# Mutating a minibinder against nucleoside 2-deoxyribosyltransferase

The starting design is a helical minibinder of 73 residues that rests its second and third helices against a bacterial nucleoside 2-deoxyribosyltransferase. Nothing here is measured: all structures and outcomes are computed predictions.

Target sequence: MKIYITAPFKDGDNKDEIEKICSIVRKSGFEEYCFVRDEKAFHNWHEMMQKAKEEIEKCDALLIEYDGPTHGRMIELGIAYSMNKKIIVITKQGTSIKDTVKGVADNIIEYKEFEDIIEPMSKLLSNWNVVLE

Starting design: NDEEEERYLEIQEEFVKKLEERAEAGASDEEIEREGFSFESEMAGEMDDWWIRMRMFRILMKKLRRLLRRRRQ

The predicted pose of the binder on its target:
Amino acid sequence: MKIYITAPFKDGDNKDEIEKICSIVRKSGFEEYCFVRDEKAFHNWHEMMQKAKEEIEKCDALLIEYDGPTHGRMIELGIAYSMNKKIIVITKQGTSIKDTVKGVADNIIEYKEFEDIIEPMSKLLSNWNVVLE
Amino acid sequence: NDEEEERYLEIQEEFVKKLEERAEAGASDEEIEREGFSFESEMAGEMDDWWIRMRMFRILMKKLRRLLRRRRQ
């Protein structure tokens, strides 16, 4: 199972936070793709969004870290939803999630620490791998 | 690292100054944006650190947006 990760790129230094999210998703048993980590060259905004669309299509699921949603990250969410991909929302405990995001999410996982998502994610992977027949 | 990032920032600043001169000479918004992306794509090939690469991209896009906004005033 391959998962497309969309996480906020903050003006402050959050390299370690993004890498931790990617590592924890991998420890949960998924193969991960993270756009801000993995892509490097574009010739225009259309090419950038086309690449994101192509990579979402290759994945089985999208994971979104719900931390101040941006227009770009909501577009990624909409692309995945329209392609019938599984949608996992992770969010800090106590965060208010917009109603439309709840409407497209297959699973919402609250965490105090990122490590809290490992067990729920592993269970999702186990359930999805059994769905063959 | 900080030292590598500072070097890329200097190169980017030099490019942005040239781009401002292009704008003053009458280059269109589309030409300015295209040239900005071309520069970023070329520089991305030189940067191994993904975080530095994405940070430089975002800084450049902010400078381009500011430049294009000023032309409309």
């Amino acid at each position: 199972m391959k998962i497309y990760i969309t996480a906020p790129f903050k003006d402050g230094d959050n390299k370690d936070e993004i890498e931790k999210i990617c590592s924890i998703v991998r420890k949960s048993g998924f193969e991960e793709y993270c756009f801000v980590r993995d892509e490097k060259a574009f010739h225009n905004w259309h090419e950038m969004m086309q690449k994101a669309k192509e990579e979402i299509e290759k994945c089985d699921a999208l994971l979104i870290e719900y931390d101040g949603p941006t227009h770009g990250r909501m577009i990624e969410l909409g692309i995945a939803y329209s392609m019938n991909k599984k949608i996992i929302v992770i969010t800090k405990q106590g965060t208010s999630i917009k109603d439309t995001v709840k409407g497209v999410a297959d699973n919402i996982i609250e965490y105090k620490e990122f490590e809290d998502i490992i067990e729920p994610m592993s269970k999702l992977l186990s359930n999805w791998n059994v769905v063959l027949e | 690292n900080d030292e590598e990032e500072e070097r890329y920032l200097e190169i980017q600043e030099e490019f942005v100054k040239k781009l401002e001169e292009r704008a003053e000479a009458g280059a269109s918004d589309e030409e300015i944006e295209r040239e900005g992306f071309s520069f970023e794509s070329e520089m991305a090939g030189e940067m191994d650190d993904w975080w530095i690469r994405m940070r430089m991209f975002r800084i450049l896009m902010k400078k381009l947006r500011r430049l294009l906004r000023r032309r409309r005033q």

On binder helix 3, Trp50 lies among target Phe9, Lys15, Ile18, Glu19, Val36 and Arg37. Binder Trp51, Met54, Arg55 and Arg58 also gather around target Phe9, while binder Arg58 and Lys62 form salt bridges with target Asp11. A second patch centres on target Trp45, which meets binder Glu33 and Phe37 from helix 2 and Phe57 and Met61 from helix 3.

Each trial mutates the best binder so far, called the reference, and is compared with it.

## Trial 1

Problem: Give a verdict on M56L with R58G: is predicted binding tighter, looser or the same?

Solution: Looser. Binder Arg58 packs against target Phe9, hydrogen-bonds to its backbone and pairs with target Asp11. Glycine does none of this and may also destabilise helix 3. Binder position 56 makes no lasting contact either way, so R58G is the likelier cause, though it is not tested alone. Neither mutation is kept.

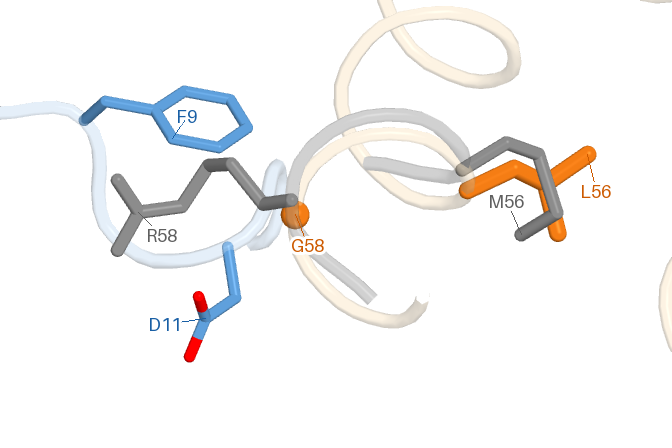
R58G and M56L with target Phe9 and Asp11, showing old side chains in gray, new ones in orange and target residues in blue. Throughout, dashed lines are the polar contacts of just the one model drawn; the description keeps to bonds found in a majority of the models.

## Trial 2

Problem: Would a variant with F37H and F57L be expected to lose grip on the target?

Solution: Yes, its predicted grip loosens greatly, and no reliable pose emerges. Binder Phe37 lies along target Phe42 to Trp45, while binder Phe57 covers target Trp45 and Met48. Histidine is more polar and leucine smaller, so either could spoil this largely hydrophobic patch. The reference stands.

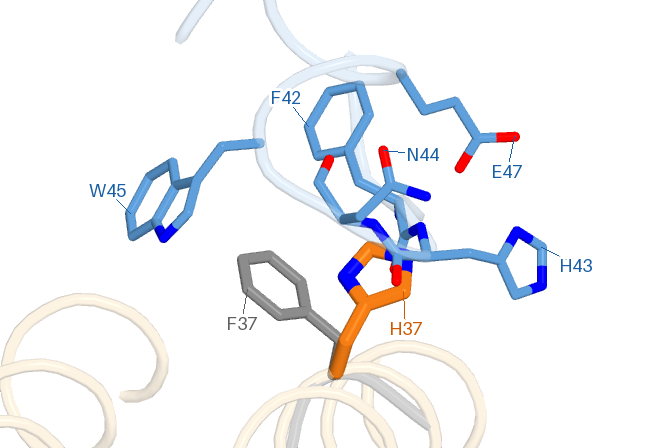
F37H, overlaid on the reference pose, beside target Phe42, His43, Asn44 and Trp45.

## Trial 3

Problem: Does W51S compromise predicted binding relative to the reference?

Solution: Yes, it compromises it. Binder Trp51 spans target Phe9, Asp13 and Lys15, whereas serine reaches only Lys15. Binder Arg55 gains a hydrogen bond to the backbone of target Gly12, but this apparently cannot make up for the broad indole ring. Tryptophan stays.

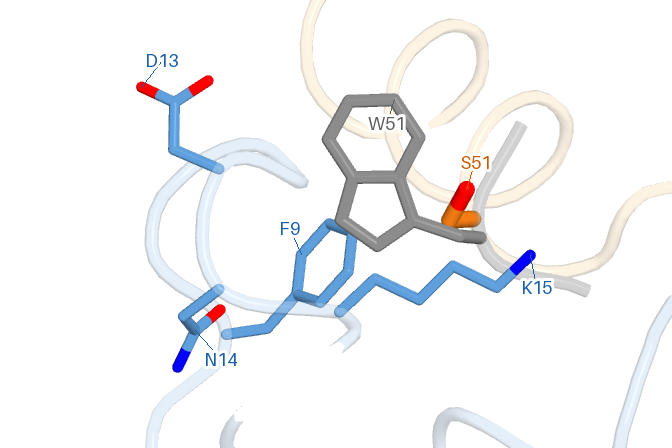
W51S beside target Phe9, Asp13 and Lys15.

## Trial 4

Problem: State whether R58N is favourable or unfavourable for modelled binding.

Solution: Neither; it looks neutral. Binder Asn58 still rests against target Phe9 but gives up the backbone hydrogen bond and the salt bridge to target Asp11. Those bonds therefore seem dispensable, suggesting that Trial 1 suffers from more than a lost charge. The reference is unchanged.

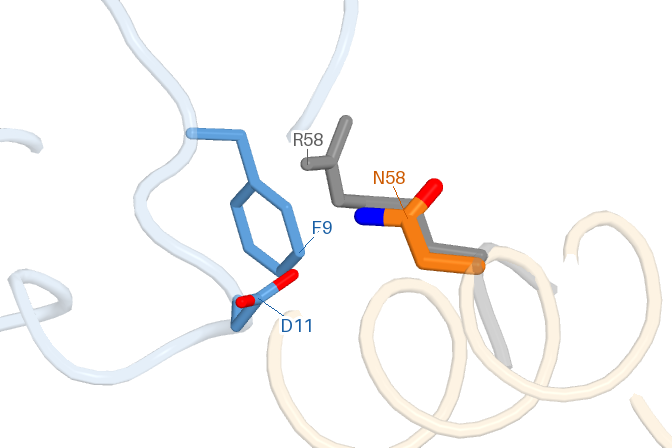
R58N beside target Phe9 and Asp11.

## Trial 5

Problem: Is the variant with E40Y, R53Y and M61L predicted to outperform the reference at binding?

Solution: No, it underperforms badly and cannot be placed with confidence. In the reference, binder Glu40 grazes target Ala41 and Phe42, binder Arg53 lies against target Lys40, and binder Met61 meets target Trp45. Bulky rings or a branched leucine may fit poorly where flexible chains sit, but the effects cannot be separated. All are discarded.

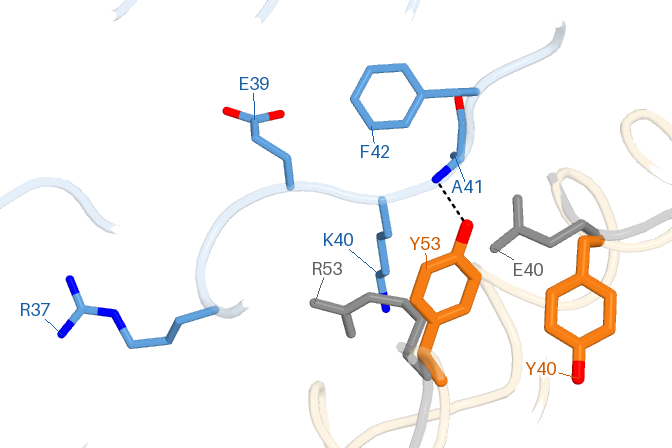
R53Y and E40Y near target Lys40, Ala41 and Phe42.

## Trial 6

Problem: Give a verdict on G45D: tighter, looser or the same computed binding?

Solution: The same. Binder Gly45, on helix 2, has no stable partner, and aspartate adds a salt bridge to target Lys40. Surface ion pairs compete with water, which may explain why this one brings no clear gain. It is not adopted.

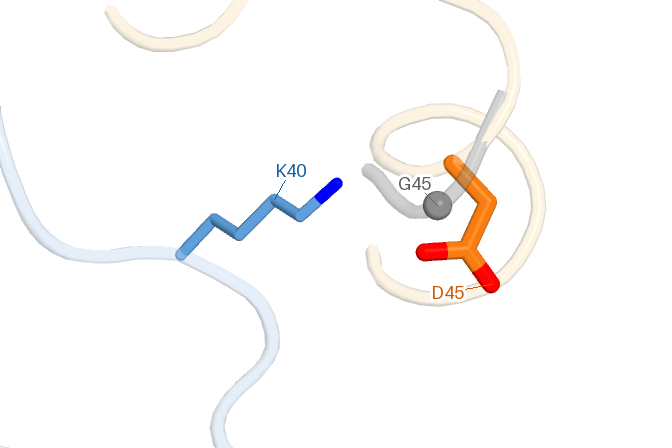
G45D beside target Lys40.

## Trial 7

Problem: If a variant with E24G, M54W and R58Y were made, would it be expected to lose grip?

Solution: No, its predicted grip tightens. Binder Met54 touches only target Phe9 and Val36. Tryptophan also reaches target Phe35, Phe42 and Met48, and hydrogen-bonds to the backbone at Val36 and Glu39. Binder Tyr58 retains packing on target Phe9 without arginine's polar bonds, and binder position 24 stays clear of the interface.

Nearby, binder Arg55 gains a salt bridge to target Asp13, while binder Trp51 loses touch with target Phe9 and Asp13. Better filling of a hydrophobic hollow by Trp54 is a plausible explanation, although no variant isolates it. All three mutations enter the reference.

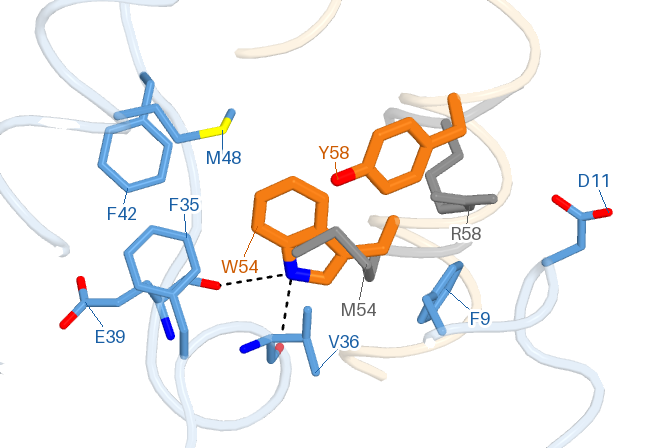
M54W and R58Y among target Phe9, Asp11, Phe35, Val36, Glu39, Phe42 and Met48.

## Trial 8

Problem: Do W51A and R53E together compromise modelled binding relative to the reference?

Solution: Yes, severely, leaving no dependable pose. Alanine removes the binder ring that rests on target Lys15, echoing Trial 3. Glutamate at binder position 53 might seem a good partner for target Lys40, but it is shorter than arginine and could lose that packing. Either mutation may be responsible, and both are dropped.

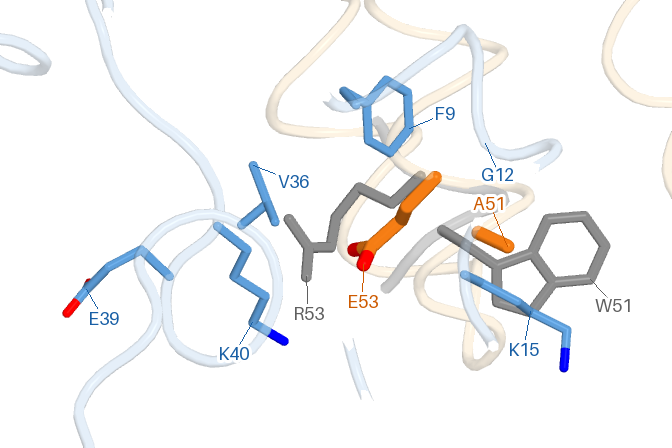
R53E and W51A, overlaid on the reference pose, near target Lys15, Glu39 and Lys40.

## Trial 9

Problem: State whether F37Y with Y58D is favourable or unfavourable for predicted binding.

Solution: Strongly unfavourable, with no trustworthy placement of the binder. F37Y adds a hydroxyl to the ring lying against target His43, Asn44 and Trp45. Y58D removes a ring from target Phe9 and puts a negative charge near target Asp11. Both are plausible liabilities that this pair cannot distinguish, and neither is kept.

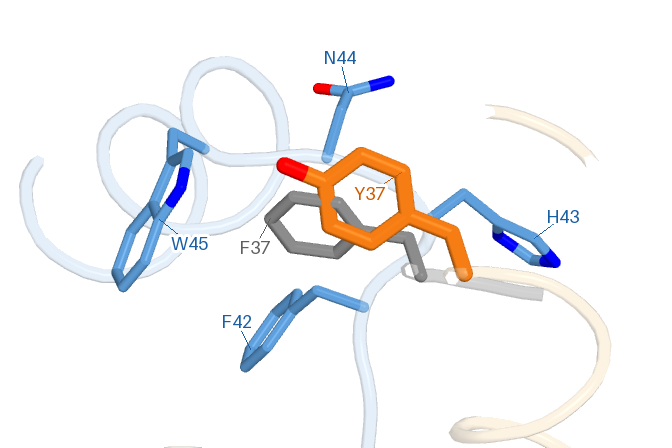
F37Y beside target Phe42, His43, Asn44 and Trp45.

## Trial 10

Problem: Does the W50I variant outperform the reference in computed binding?

Solution: No, it falls far short, and its pose is uncertain. Binder Trp50 contacts hydrophobic target Phe9, Ile18 and Val36 as well as Lys15 and Arg37, and hydrogen-bonds to target Glu19. Isoleucine is hydrophobic too, but lacks the indole's breadth and hydrogen-bond donor, so greasiness alone appears insufficient. Trp50 remains.

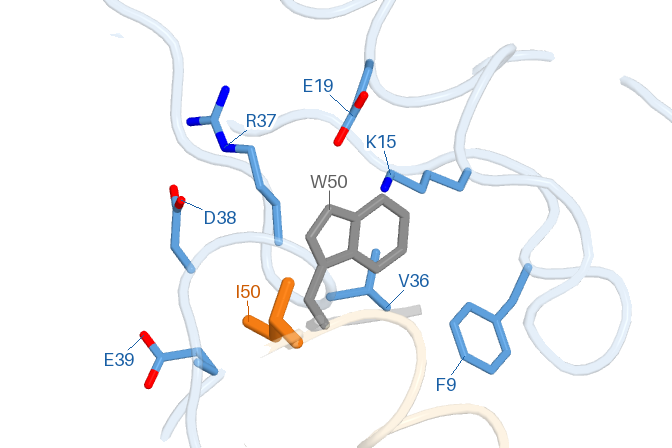
W50I among target Phe9, Lys15, Glu19, Val36 and Arg37.

## Trial 11

Problem: Give a verdict on F37L with R53N: tighter, looser or the same predicted binding?

Solution: Much looser, with no convincing bound arrangement. Leucine takes away the flat face that binder Phe37 offers the target's His43 to Trp45 stretch, and asparagine may be too short to replace binder Arg53 against target Lys40. Their shares of the loss are unknown. The reference holds.

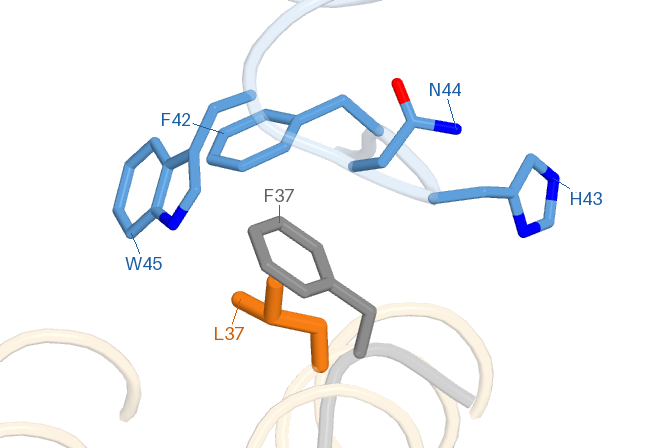
F37L beside target Phe42, His43, Asn44 and Trp45.

## Trial 12

Problem: Would a variant with F37Y alone be expected to lose grip on the target?

Solution: Yes, its modelled grip loosens sharply, and no reliable pose remains. The only difference is a hydroxyl on binder Phe37. The site against target His43, Asn44 and Trp45 probably lacks either room or a hydrogen-bond partner for it. This rejected mutation could by itself account for Trial 9, so the effect of Y58D remains unknown.

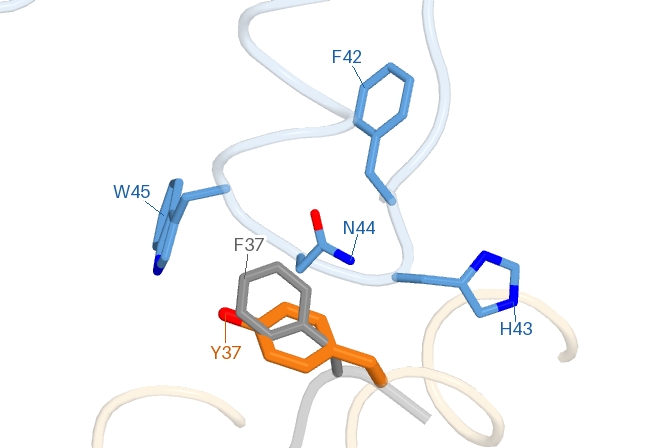
F37Y against the target stretch from Phe42 to Trp45.

## Trial 13

Problem: Do I32L and S41R compromise predicted binding relative to the reference?

Solution: No, they are an improvement. Binder Ser41, on helix 2, hydrogen-bonds to the backbone of target Phe42. Arginine preserves that bond and lays its long chain along target Ala41, Phe42 and His43. This wider coverage of the loop may explain the gain, though binder Leu32, which has no steady target contact, could help within the fold. Both are carried forward.

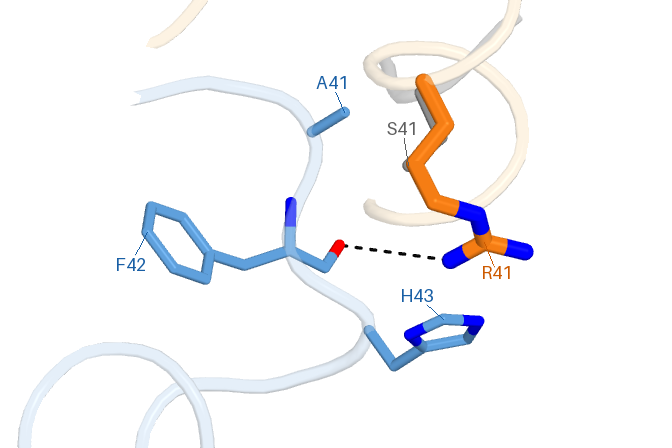
S41R beside target Ala41, Phe42 and His43.

## Trial 14

Problem: State whether E33P with E40A is favourable or unfavourable for computed binding.

Solution: Very unfavourable, and the binder has no well-defined placement. In the reference, binder Glu33 only brushes target Trp45, as binder Glu40 does target Ala41 and Phe42. Such light contacts hardly explain the loss. Proline lacks a backbone NH and may distort helix 2 one turn before binder Phe37, though E40A could contribute. Neither is retained.

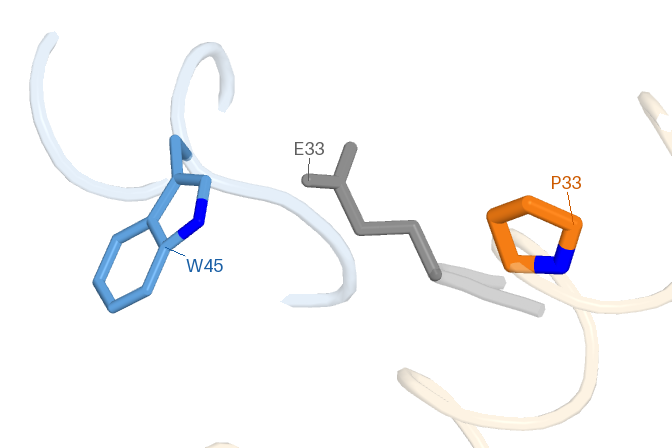
E33P beside target Trp45.

## Trial 15

Problem: Is the variant with F37Y and Y58I expected to outperform the reference at binding?

Solution: No, it underperforms by a wide margin and yields no credible pose. Isoleucine replaces the binder ring on target Phe9, but its effect is obscured because F37Y, facing target His43 to Trp45, is already highly damaging alone in Trial 12. Both are set aside.

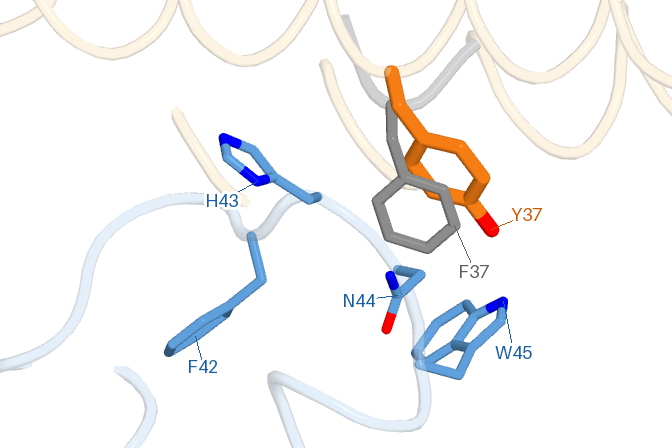
F37Y near target Phe42, His43, Asn44 and Trp45.

## Trial 16

Problem: Give a verdict on E10G with Y58N: is modelled binding tighter, looser or the same?

Solution: Tighter. Binder position 58 trades packing on target Phe9 for a hydrogen bond to target Asp11, whose carboxylate suits an amide donor. Binder Lys62 regains its salt bridge to that aspartate, and binder Trp51 now meets target Gly12.

Asn58 is neutral in Trial 4, but there it replaces arginine and neighbours Met54 instead of Trp54, so context may matter. E10G, on helix 1, makes no lasting target contact but may act indirectly. Both mutations join the reference.

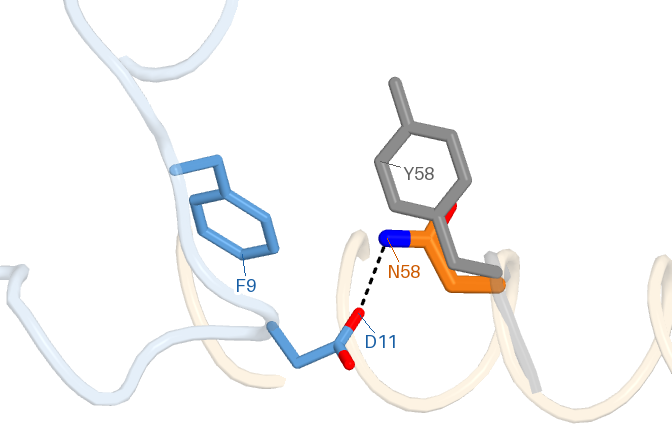
Y58N beside target Phe9 and Asp11.

## Trial 17

Problem: If the E40N variant were made, would it be expected to lose grip?

Solution: No, its predicted grip tightens. Binder Glu40 has no steady contact in this reference, and asparagine merely grazes target Ala41, so direct contact explains little. Elsewhere, binder Trp54 gains packing on target Glu39, and the positive charges of binder Arg53 and target Lys40 no longer sit close together. The benefit may come from a subtle resettling of the interface. E40N is kept.

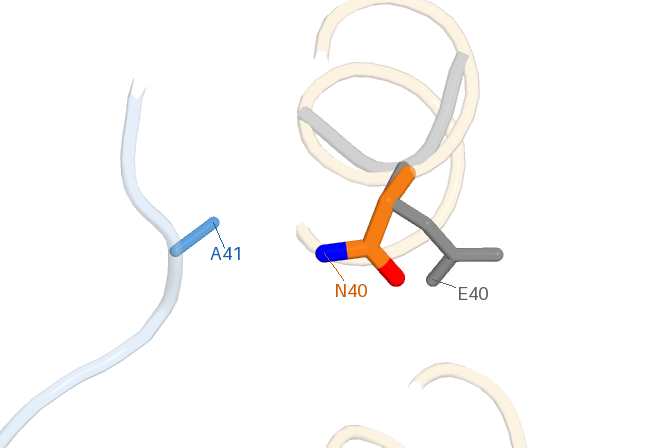
E40N beside target Ala41.

## What the target wants from a binder

The best design comes from Trial 17 and carries E10G, E24G, I32L, E40N, S41R, M54W and R58N relative to the start. Its interface is modelled with confidence, and its predicted binding is far better than the starting design's.

Final design: NDEEEERYLGIQEEFVKKLEERAGAGASDEELEREGFSFNREMAGEMDDWWIRWRMFNILMKKLRRLLRRRRQ

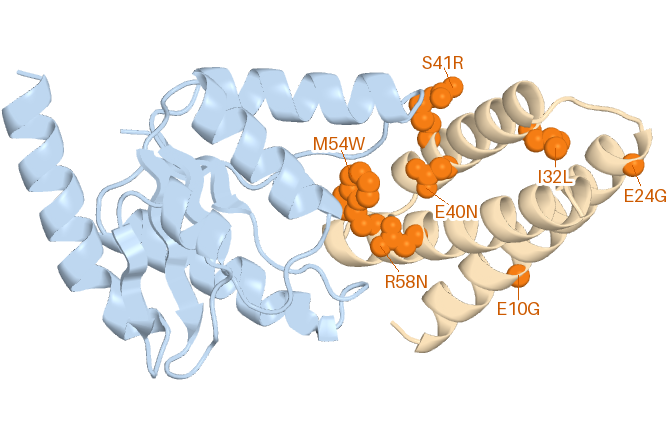
The final complex, with the target in pale blue, the binder in pale orange and side chains that differ from the start as orange spheres.

The predictions favour large aromatic side chains on binder helix 3: Trp50 between target Phe9, Ile18, Glu19 and Val36, Trp51 against target Lys15, and Trp54 reaching target Phe35, Phe42 and Met48. Around target Trp45, they favour phenylalanine at binder position 37, supported by Phe57 and Met61, although those last two are only tested alongside other mutations.

At the edges, the preferred design lays long side chains along the target's Lys40 to His43 loop, using binder Arg41 and Arg53, with a neutral Asn40 nearby. Target Asp11 and Asp13 are met by hydrogen-bond donors and positive charges from binder Arg55, Asn58 and Lys62.

The clearest things to avoid in the binder are shrinking Trp50 or Trp51 and adding a hydroxyl to Phe37. Combined mutations also cast doubt on proline at 33, glycine at 58 and replacing Arg53. An extra salt bridge need not improve predicted binding; close aromatic fit appears to matter more.